# Shaping a minibinder for a YhcH/YjgK/YiaL family protein

The target is a bacterial protein of the YhcH/YjgK/YiaL family, and the sequence used may be one domain of it. Its binding site is built mostly from strands and neighboring loops, and mixes charged, polar and hydrophobic side chains.

Target sequence: MIIDALTNMEFYKGLNERLYKGLKFLKETDVASLPVGRYEIDGDEVVALVQAYDTRLADECRWEAHYTYTDIQYVVEGSEKMGWNTLDGVVKTEDRPEDDVYFFDAEGDHFVVRAGQFAVFTPQDAHRPGLAVDGPAPIKKVVVKVAM

The binder is a helical miniprotein of 89 residues.

Starting sequence: MKEEKTLEEIFEEMKEVIKKGIEEAKKDPKVSEERKELIKKMYEMDQDELIDFLQDADRDSHEYSNPFFSKLMWKLLELWGEYYEVARQ

The predicted pose of the binder on its target:
């Protein structure tokens, strides 16, 4: 798991080529002006998903993980609280392999991601996105899916 | 300034996309029966039901990696984005 500001993206240039392509897209594109939609950065290997929604209370937000894709979850406008933990001891309560996702009950550390900041969740990370910081509020977010 | 669609026009576009998705799903052996049933249920939703469903789907859209369902859902989520912007004006 990574949490950082987009201004520090050059630190990650040597980590993974496709991850860096995703960060570069977020830095170089006026994503605040992009409509909700799916945007291919590098075919299906690096894809941006532009989202706009109201954040939810904790009891409406689920713990999840992915099998294949790494997420870069970048906040454009607003703020979102996200949970994190390792997958140790996780027991699936719902499995959607065709969607590259599975769900479980978990506990973990929560942190706030603000405009200009991102979190990276790999297939090794339990994560819980979508939480309201101070009650439900509008957010614009980009999730870059990276096939690492 | 007459270029913007009404909420009803966007809803009708959503219905047309879903209708085409039903026909495409019939032809694709990779689409599960559960997915086919979900697409049919979306077509039967009224405007309020579909909008609530799509707002939830937008929040969870990072979960849609299935090529067929992701493509259908992303067409619908683009229309949801237009709907959301018009509804907030």
């Amino acid at each position: 798991m990574i949490i950082d500001a987009l201004t520090n993206m050059e630190f990650y240039k040597g980590l993974n080529e496709r991850l860096y392509k995703g960060l570069k897209f977020l830095k170089e594109t006026d994503v605040a002006s992009l409509p909700v939609g799916r945007y291919e950065i590098d075919g299906d290997e690096v894809v941006a998903l532009v989202q706009a929604y109201d954040t939810r209370l904790a009891d409406e937000c689920r713990w999840e993980a992915h099998y294949t894709y790494t997420d870069i979850q970048y906040v454009v406008e607003g703020s979102e609280k996200m949970g994190w933990n390792t997958l140790d001891g996780v027991v699936k309560t719902e499995d959607r392999p065709e969607d590259d996702v599975y769900f479980f009950d978990a506990e973990g550390d929560h942190f706030v991601v603000r405009a200009g900041q991102f979190a990276v969740f790999t297939p090794q990370d339990a994560h819980r996105p979508g939480l309201a910081v101070d009650g439900p509020a509008p957010i614009k977010k980009v999730v870059v899916k990276v096939a690492m | 300034m007459k270029e913007e669609k009404t909420l009803e026009e966007i809803f009708e576009e959503m219905k047309e996309v879903i209708k085409k998705g039903i026909e495409e799903a019939k032809k694709d052996p990779k689409v599960s029966e559960e997915r086919k049933e979900l697409i049919k249920k979306m077509y039967e939703m009224d405007q309020d039901e579909l909008i609530d469903f799509l707002q939830d789907a937008d929040r969870d859209s990072h979960e849609y990696s299935n090529p067929f369902f992701s493509k259908l859902m992303w067409k619908l989520l683009e229309l949801w984005g237009e709907y959301y912007e018009v509804a907030r004006q």

Every structure and every effect on binding described here is computed, not measured. Each round makes one or two substitutions in the best design so far, called the incumbent, and is compared with it.

## Round 1

Q: What does S61R do in the binder's loop between helices 3 and 4?

A: The variant is predicted to bind more weakly and is dropped. Binder Ser61 hydrogen-bonds to target Gln51. Arginine may be too long for this spot, but the variant cannot be placed reliably, so its contacts are unknown.

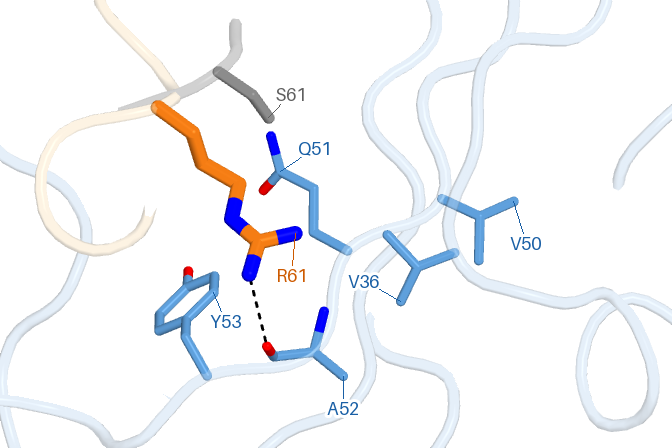
S61R is shown with target Val36, Gln51 and Tyr53, with the old side chain in gray, the new one in orange and target residues in blue. Here and below, any dashes link polar atoms that lie close in one sampled model; a bond that most other predictions lack is treated as absent in the text.

## Round 2

Q: How does R59D, a charge reversal in helix 3, fare?

A: Predicted binding is far weaker, and the incumbent stays. Binder Arg59 lies against target Tyr53 and Arg56 and hydrogen-bonds to the backbone of Asp54. An acid might seem a better neighbor for target Arg56, but aspartate probably lacks the reach to replace these contacts. No dependable pose emerges to confirm this.

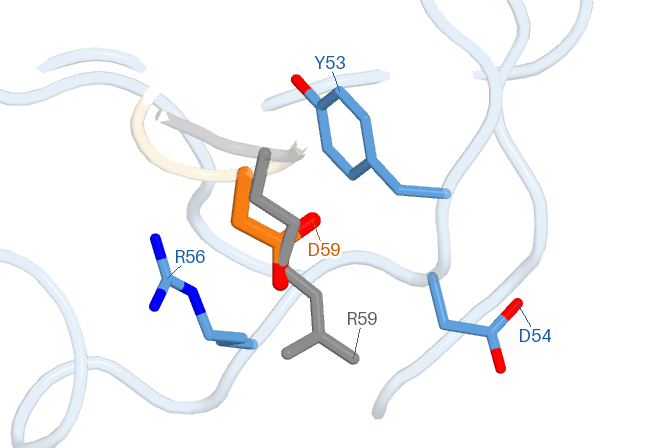
R59D is laid onto the earlier design's pose beside target Tyr53, Asp54 and Arg56.

## Round 3

Q: What follows from E63Y in the loop?

A: The design is predicted to bind about as tightly as before and is not adopted. Binder Glu63 forms a salt bridge with target Arg96 and touches Val101, but sits near the like-charged Glu64. Tyrosine only grazes target Arg96 and Asp99, while binder Tyr64 gains contact with target Lys145. The losses and gains may cancel.

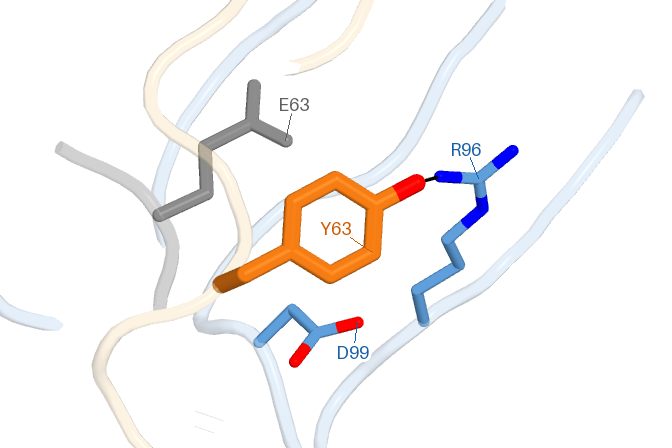
E63Y appears with target Arg96 and Asp99, the old binder laid onto the new pose.

## Round 4

Q: What happens with N66I in the loop and Y84R in helix 4?

A: The pair is predicted to bind more weakly and is set aside. Binder Tyr84 rests on target Ala52 and hydrogen-bonds to Asp54. Arginine keeps only the Ala52 contact, forming no salt bridge despite its charge. Binder Ile66 meets target Asp99, where Asn66 only brushed Glu98, and binder Arg59 loses its hydrogen bond. Neither substitution can be blamed separately.

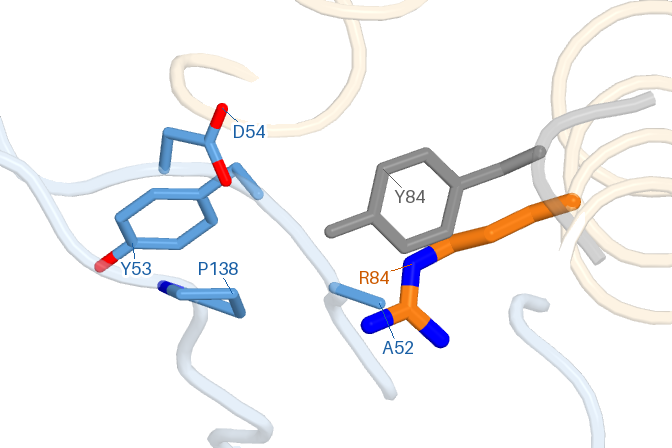
Y84R is shown with target Ala52, Tyr53, Asp54 and Pro138.

## Round 5

Q: How do the neighboring loop substitutions H62R and E63N affect binding?

A: They weaken predicted binding, so neither is kept. Binder Arg62 replaces histidine's hydrogen bond to target Glu64 with a salt bridge, but comes close to the positive target Lys141. Binder Asn63 hydrogen-bonds to target Glu64 and gives up the bridge to Arg96. Binder Asp58 and Tyr84 also lose some packing. Together, these costs may outweigh the new polar contacts.

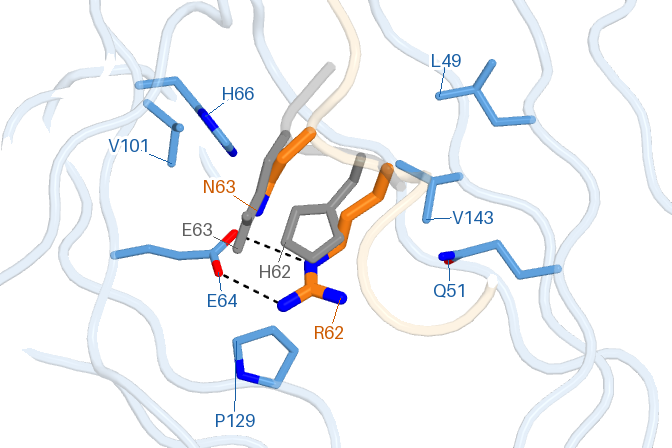
H62R and E63N appear among target Glu64, Val101, Pro129 and Val143.

## Round 6

Q: What comes of pairing R59G in helix 3 with S61F in the loop?

A: This design is predicted to bind much more weakly and is discarded. Glycine removes the side chain that lay along target Tyr53 and Arg56, and may loosen the helix. Phenylalanine cannot reproduce serine's hydrogen bond to target Gln51. Either could hurt, though the variant's position on the target is uncertain.

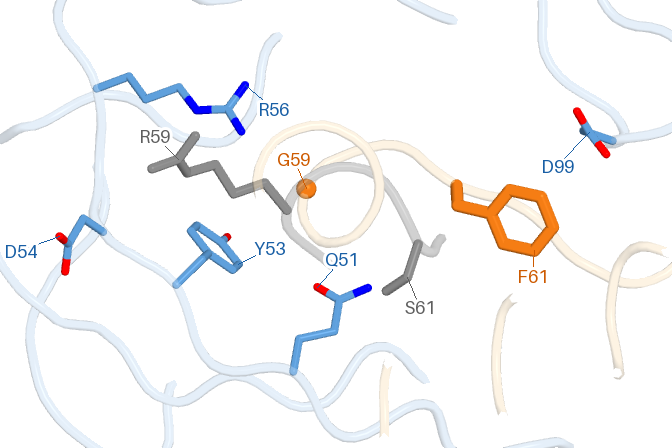
R59G and S61F are drawn with target Gln51, Tyr53, Asp54 and Arg56.

## Round 7

Q: What is the effect of W74F in helix 4?

A: The variant is predicted to bind more weakly, so binder Trp74 stays. Both rings lie against target Gly37, Arg38 and Leu49. With phenylalanine, however, binder Asp58 and Arg59 lose their hydrogen bonds to the target backbone, although contacts appear with target Glu98 and Pro129. The larger ring may help seat the whole binder.

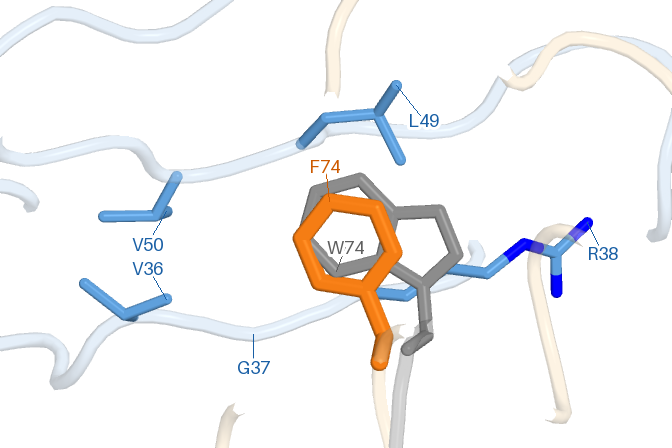
W74F is shown beside target Gly37, Arg38 and Leu49.

## Round 8

Q: How does the design respond to R88E, near the end of helix 4?

A: It is expected to bind more weakly, and the incumbent stands. Binder Arg88 forms a salt bridge with target Asp54. Glutamate would put a like charge there, a plausible penalty, but the modelled pose is too uncertain to show it.

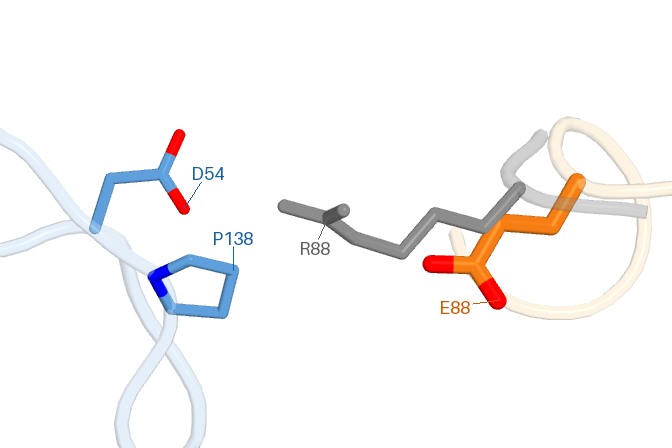
R88E is laid onto the earlier design's pose near target Asp54 and Pro138.

## Round 9

Q: What do W74A and R88I, both in helix 4, do together?

A: Modelled binding is weaker, and both are dropped. Binder Ala74 still touches target Arg38 but no longer reaches Gly37 or Leu49. Binder Ile88 loses the salt bridge to target Asp54 and finds no lasting partner. A new hydrogen bond from binder Ser70 to target Arg38 apparently does not compensate.

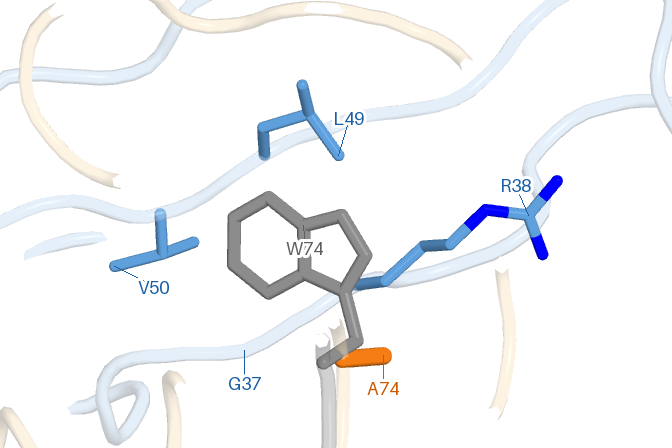
W74A appears with target Gly37, Arg38, Leu49 and Val50.

## Round 10

Q: What about R59A in helix 3 together with S65A in the loop?

A: The variant is predicted to bind more weakly and is not kept. It has no trustworthy pose. Binder Ser65 only skims the target around Glu98 and Asp99, so losing Arg59's contact with target Tyr53 and Arg56 seems the likelier cause. That fits round 2, although this pair does not isolate it.

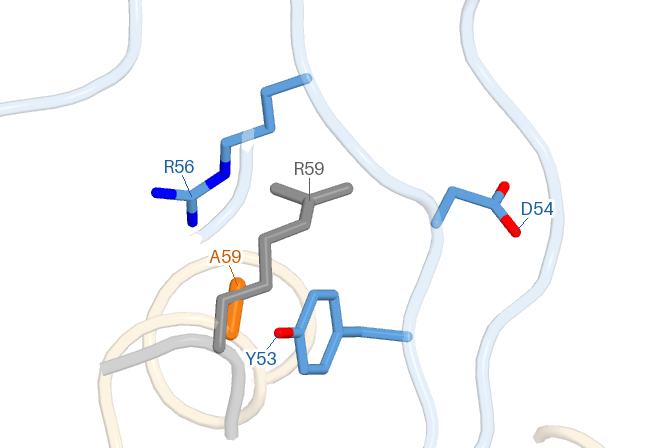
R59A is drawn with target Tyr53, Asp54 and Arg56.

## Round 11

Q: What does the loop substitution N66H change?

A: It weakens predicted binding, leaving the incumbent in place. Histidine settles against target Glu98, which binder Asn66 scarcely reached, and binder Ser65 gains a hydrogen bond to the backbone of target Asp99. Binder Arg59 loses its bond to the backbone of target Asp54. These mixed changes do not clearly explain the result.

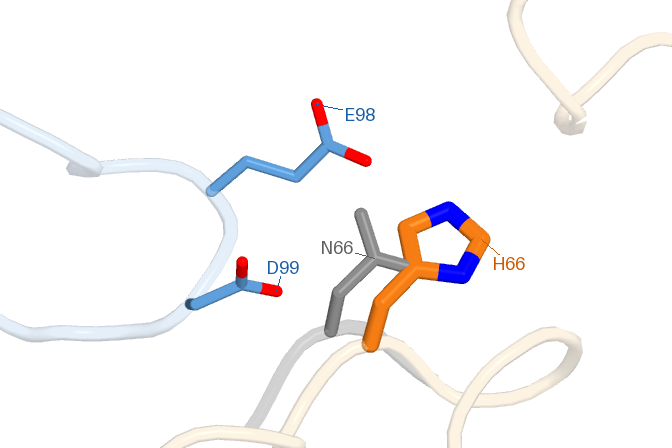
N66H is shown next to target Glu98 and Asp99.

## Round 12

Q: How does N66D in the loop combine with G81S in helix 4?

A: Predicted binding is essentially unchanged, and neither is carried forward. Binder Asp66 has no persistent target contact, while Ser81 meets target Val36 more fully than glycine did. Binder Tyr84 leaves target Ala52, and binder Arg59 again loses its hydrogen bond, so losing that bond need not mean a weaker design.

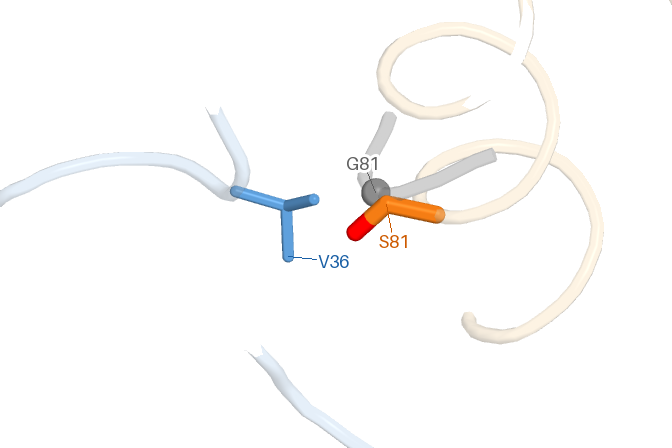
G81S appears beside target Val36.

## Round 13

Q: What results from S61N in the loop?

A: The design is predicted to bind much more tightly and becomes the incumbent. Binder Asn61 keeps the hydrogen bond to target Gln51, adds packing against Val143, and bonds through its own backbone to Lys145. Binder Arg35, Glu63 and Tyr84 also gain packing against target Glu98, Tyr69 and Asp54, respectively.

Asparagine seems to offer a little more reach than serine while remaining compact and polar. That reading also fits the weaker predictions for the bulkier arginine and, in a pair, phenylalanine.

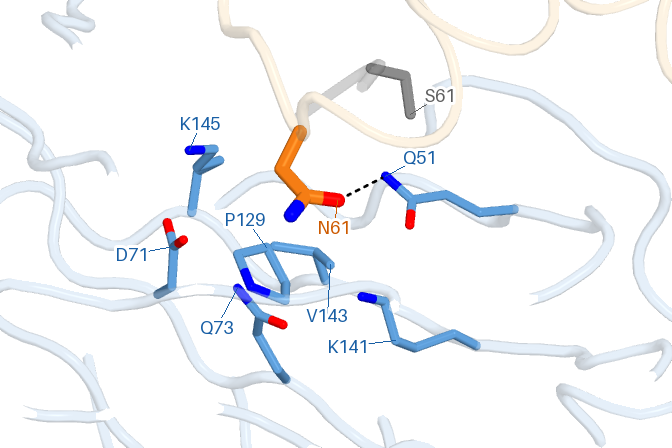
S61N is shown among target Gln51, Val143 and Lys145.

## Round 14

Q: What does Y64K do in the loop of this incumbent?

A: The variant is predicted to bind about equally well and is not taken up. Binder Tyr64 leans on target Asp99, whereas lysine only brushes Glu98 and Asp99, forming no salt bridge. Binder Glu34 is no longer close to the like-charged target Glu98, which may offset the lost packing.

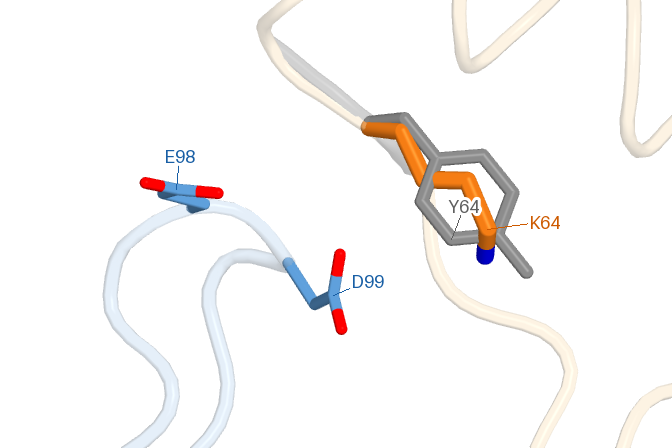
Y64K is drawn with target Glu98 and Asp99.

## Round 15

Q: How do D58L in helix 3 and W80F in helix 4 fare?

A: The pair is predicted to bind more tightly, and both join S61N in the incumbent. Binder Leu58 gives up aspartate's hydrogen bond to the backbone of target Ala52, but keeps its contacts with Gln51 and reaches Val36. Binder Phe80 loses tryptophan's bond to that same backbone and hardly meets the target. Elsewhere, binder Asp60 gains contact with target Phe103, and the backbones of binder Glu63 and target Asp99 form a hydrogen bond.

Matching leucine with a hydrophobic valine may repay the lost polar contacts, but neither substitution is tested alone.

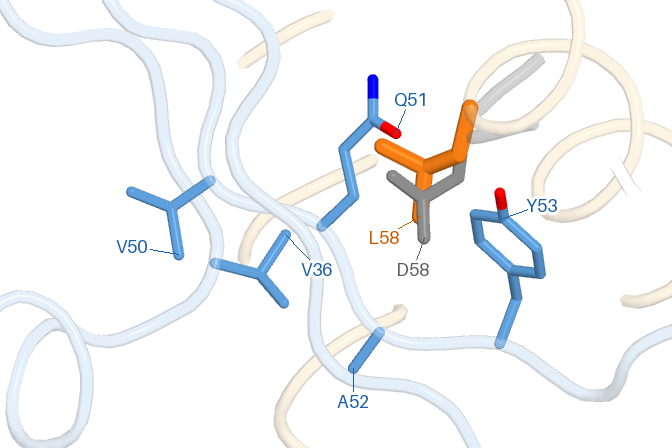
D58L appears with target Val36, Gln51 and Ala52.

## Round 16

Q: What happens when helix 3 takes L58S and D60Y?

A: Predicted binding becomes far weaker, so the incumbent holds. Binder Ser58 keeps the backbone hydrogen bond to target Gln51 but loses leucine's packing against Val36 and Gln51. Binder Tyr60 lies against target Arg62, Glu64 and Phe103, without aspartate's salt bridge to Arg96. The backbone bond from binder Glu63 to target Asp99 also disappears. Lost packing, the bulky new ring or both could be responsible.

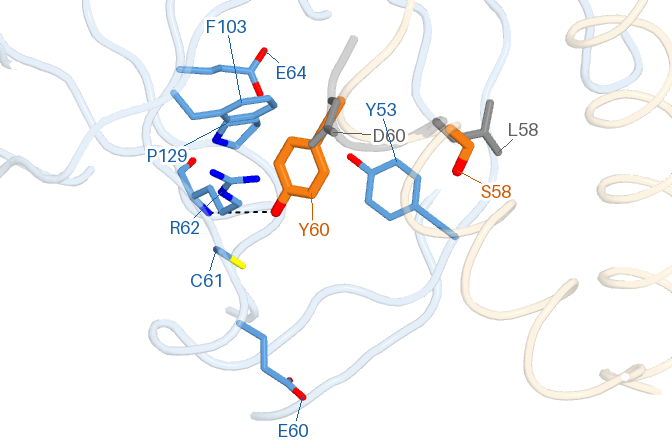
L58S and D60Y are shown with target Tyr53, Arg62, Glu64 and Phe103.

## Round 17

Q: What is the outcome of D60R in helix 3 with H62Y in the loop?

A: The design is predicted to bind about as tightly as the incumbent, which stays. Binder Arg60 retains contact with target Phe103 but loses the Arg96 bridge and approaches the positive Arg56 and Arg62. Binder His62 by now rests on target Asp99 and Val101, and tyrosine extends that contact to Arg96. Added packing may balance the less suitable charge.

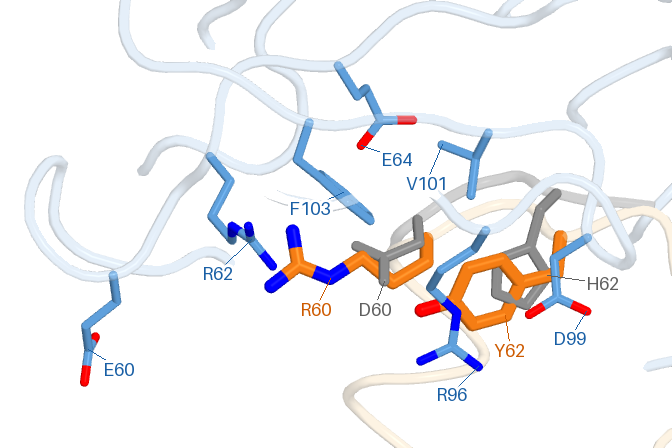
D60R and H62Y appear among target Arg62, Arg96, Asp99, Val101 and Phe103.

## Round 18

Q: How do D60N in helix 3 and E78S in helix 4 affect the design?

A: Computed binding stays about level, and neither is adopted. Binder Asn60 still touches target Phe103 but sheds both the attraction to Arg96 and the repulsion from Glu64, which may cancel. Binder position 78 only grazes target Val36 with either side chain.

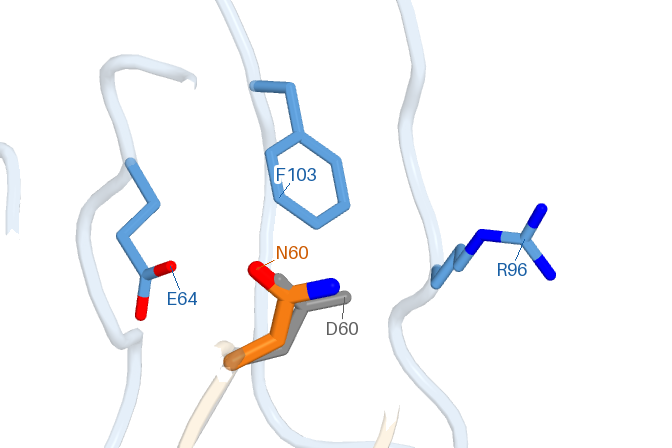
D60N is drawn with target Glu64, Arg96 and Phe103.

## The final design

The best design is the one from round 15. It carries D58L, S61N and W80F and is predicted to bind much more tightly than the start, with a confidently modelled interface.

Final sequence: MKEEKTLEEIFEEMKEVIKKGIEEAKKDPKVSEERKELIKKMYEMDQDELIDFLQDALRDNHEYSNPFFSKLMWKLLELFGEYYEVARQ

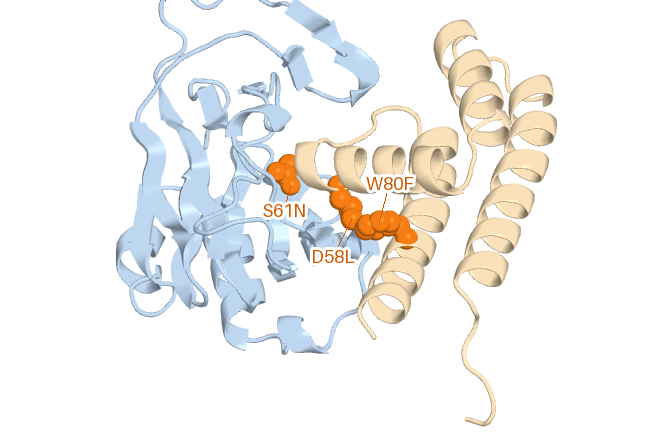
The whole final complex shows the target in pale blue and the binder in pale orange, with side chains that differ from the start as orange spheres.

## What this target wants from a binder

The predictions most clearly favor a compact polar side chain at binder position 61, where asparagine engages target Gln51, Val143 and Lys145. They also favor binder Leu58, against target Val36 and Gln51, in combination with Phe80.

Several starting residues appear worth keeping. Binder Arg59 offers a long side chain to target Tyr53 and Arg56, and binder Trp74 spreads a large ring over target Gly37, Arg38 and Leu49. Binder Tyr84 packs and hydrogen-bonds along target Ala52 to Asp54, though it is changed only in a pair. Arginine is preferred to glutamate at binder position 88, which ends up against target Pro138. Binder Arg35 forms salt bridges with target Glu98 and Asp99 but is never varied.

Binder positions 60, 62, 63 and 64 accept some substitutions without predicted gain. The predictions argue against bulky residues at 61, short ones at 59 and smaller ones at 74, and against choosing a side chain merely because an opposite charge lies nearby.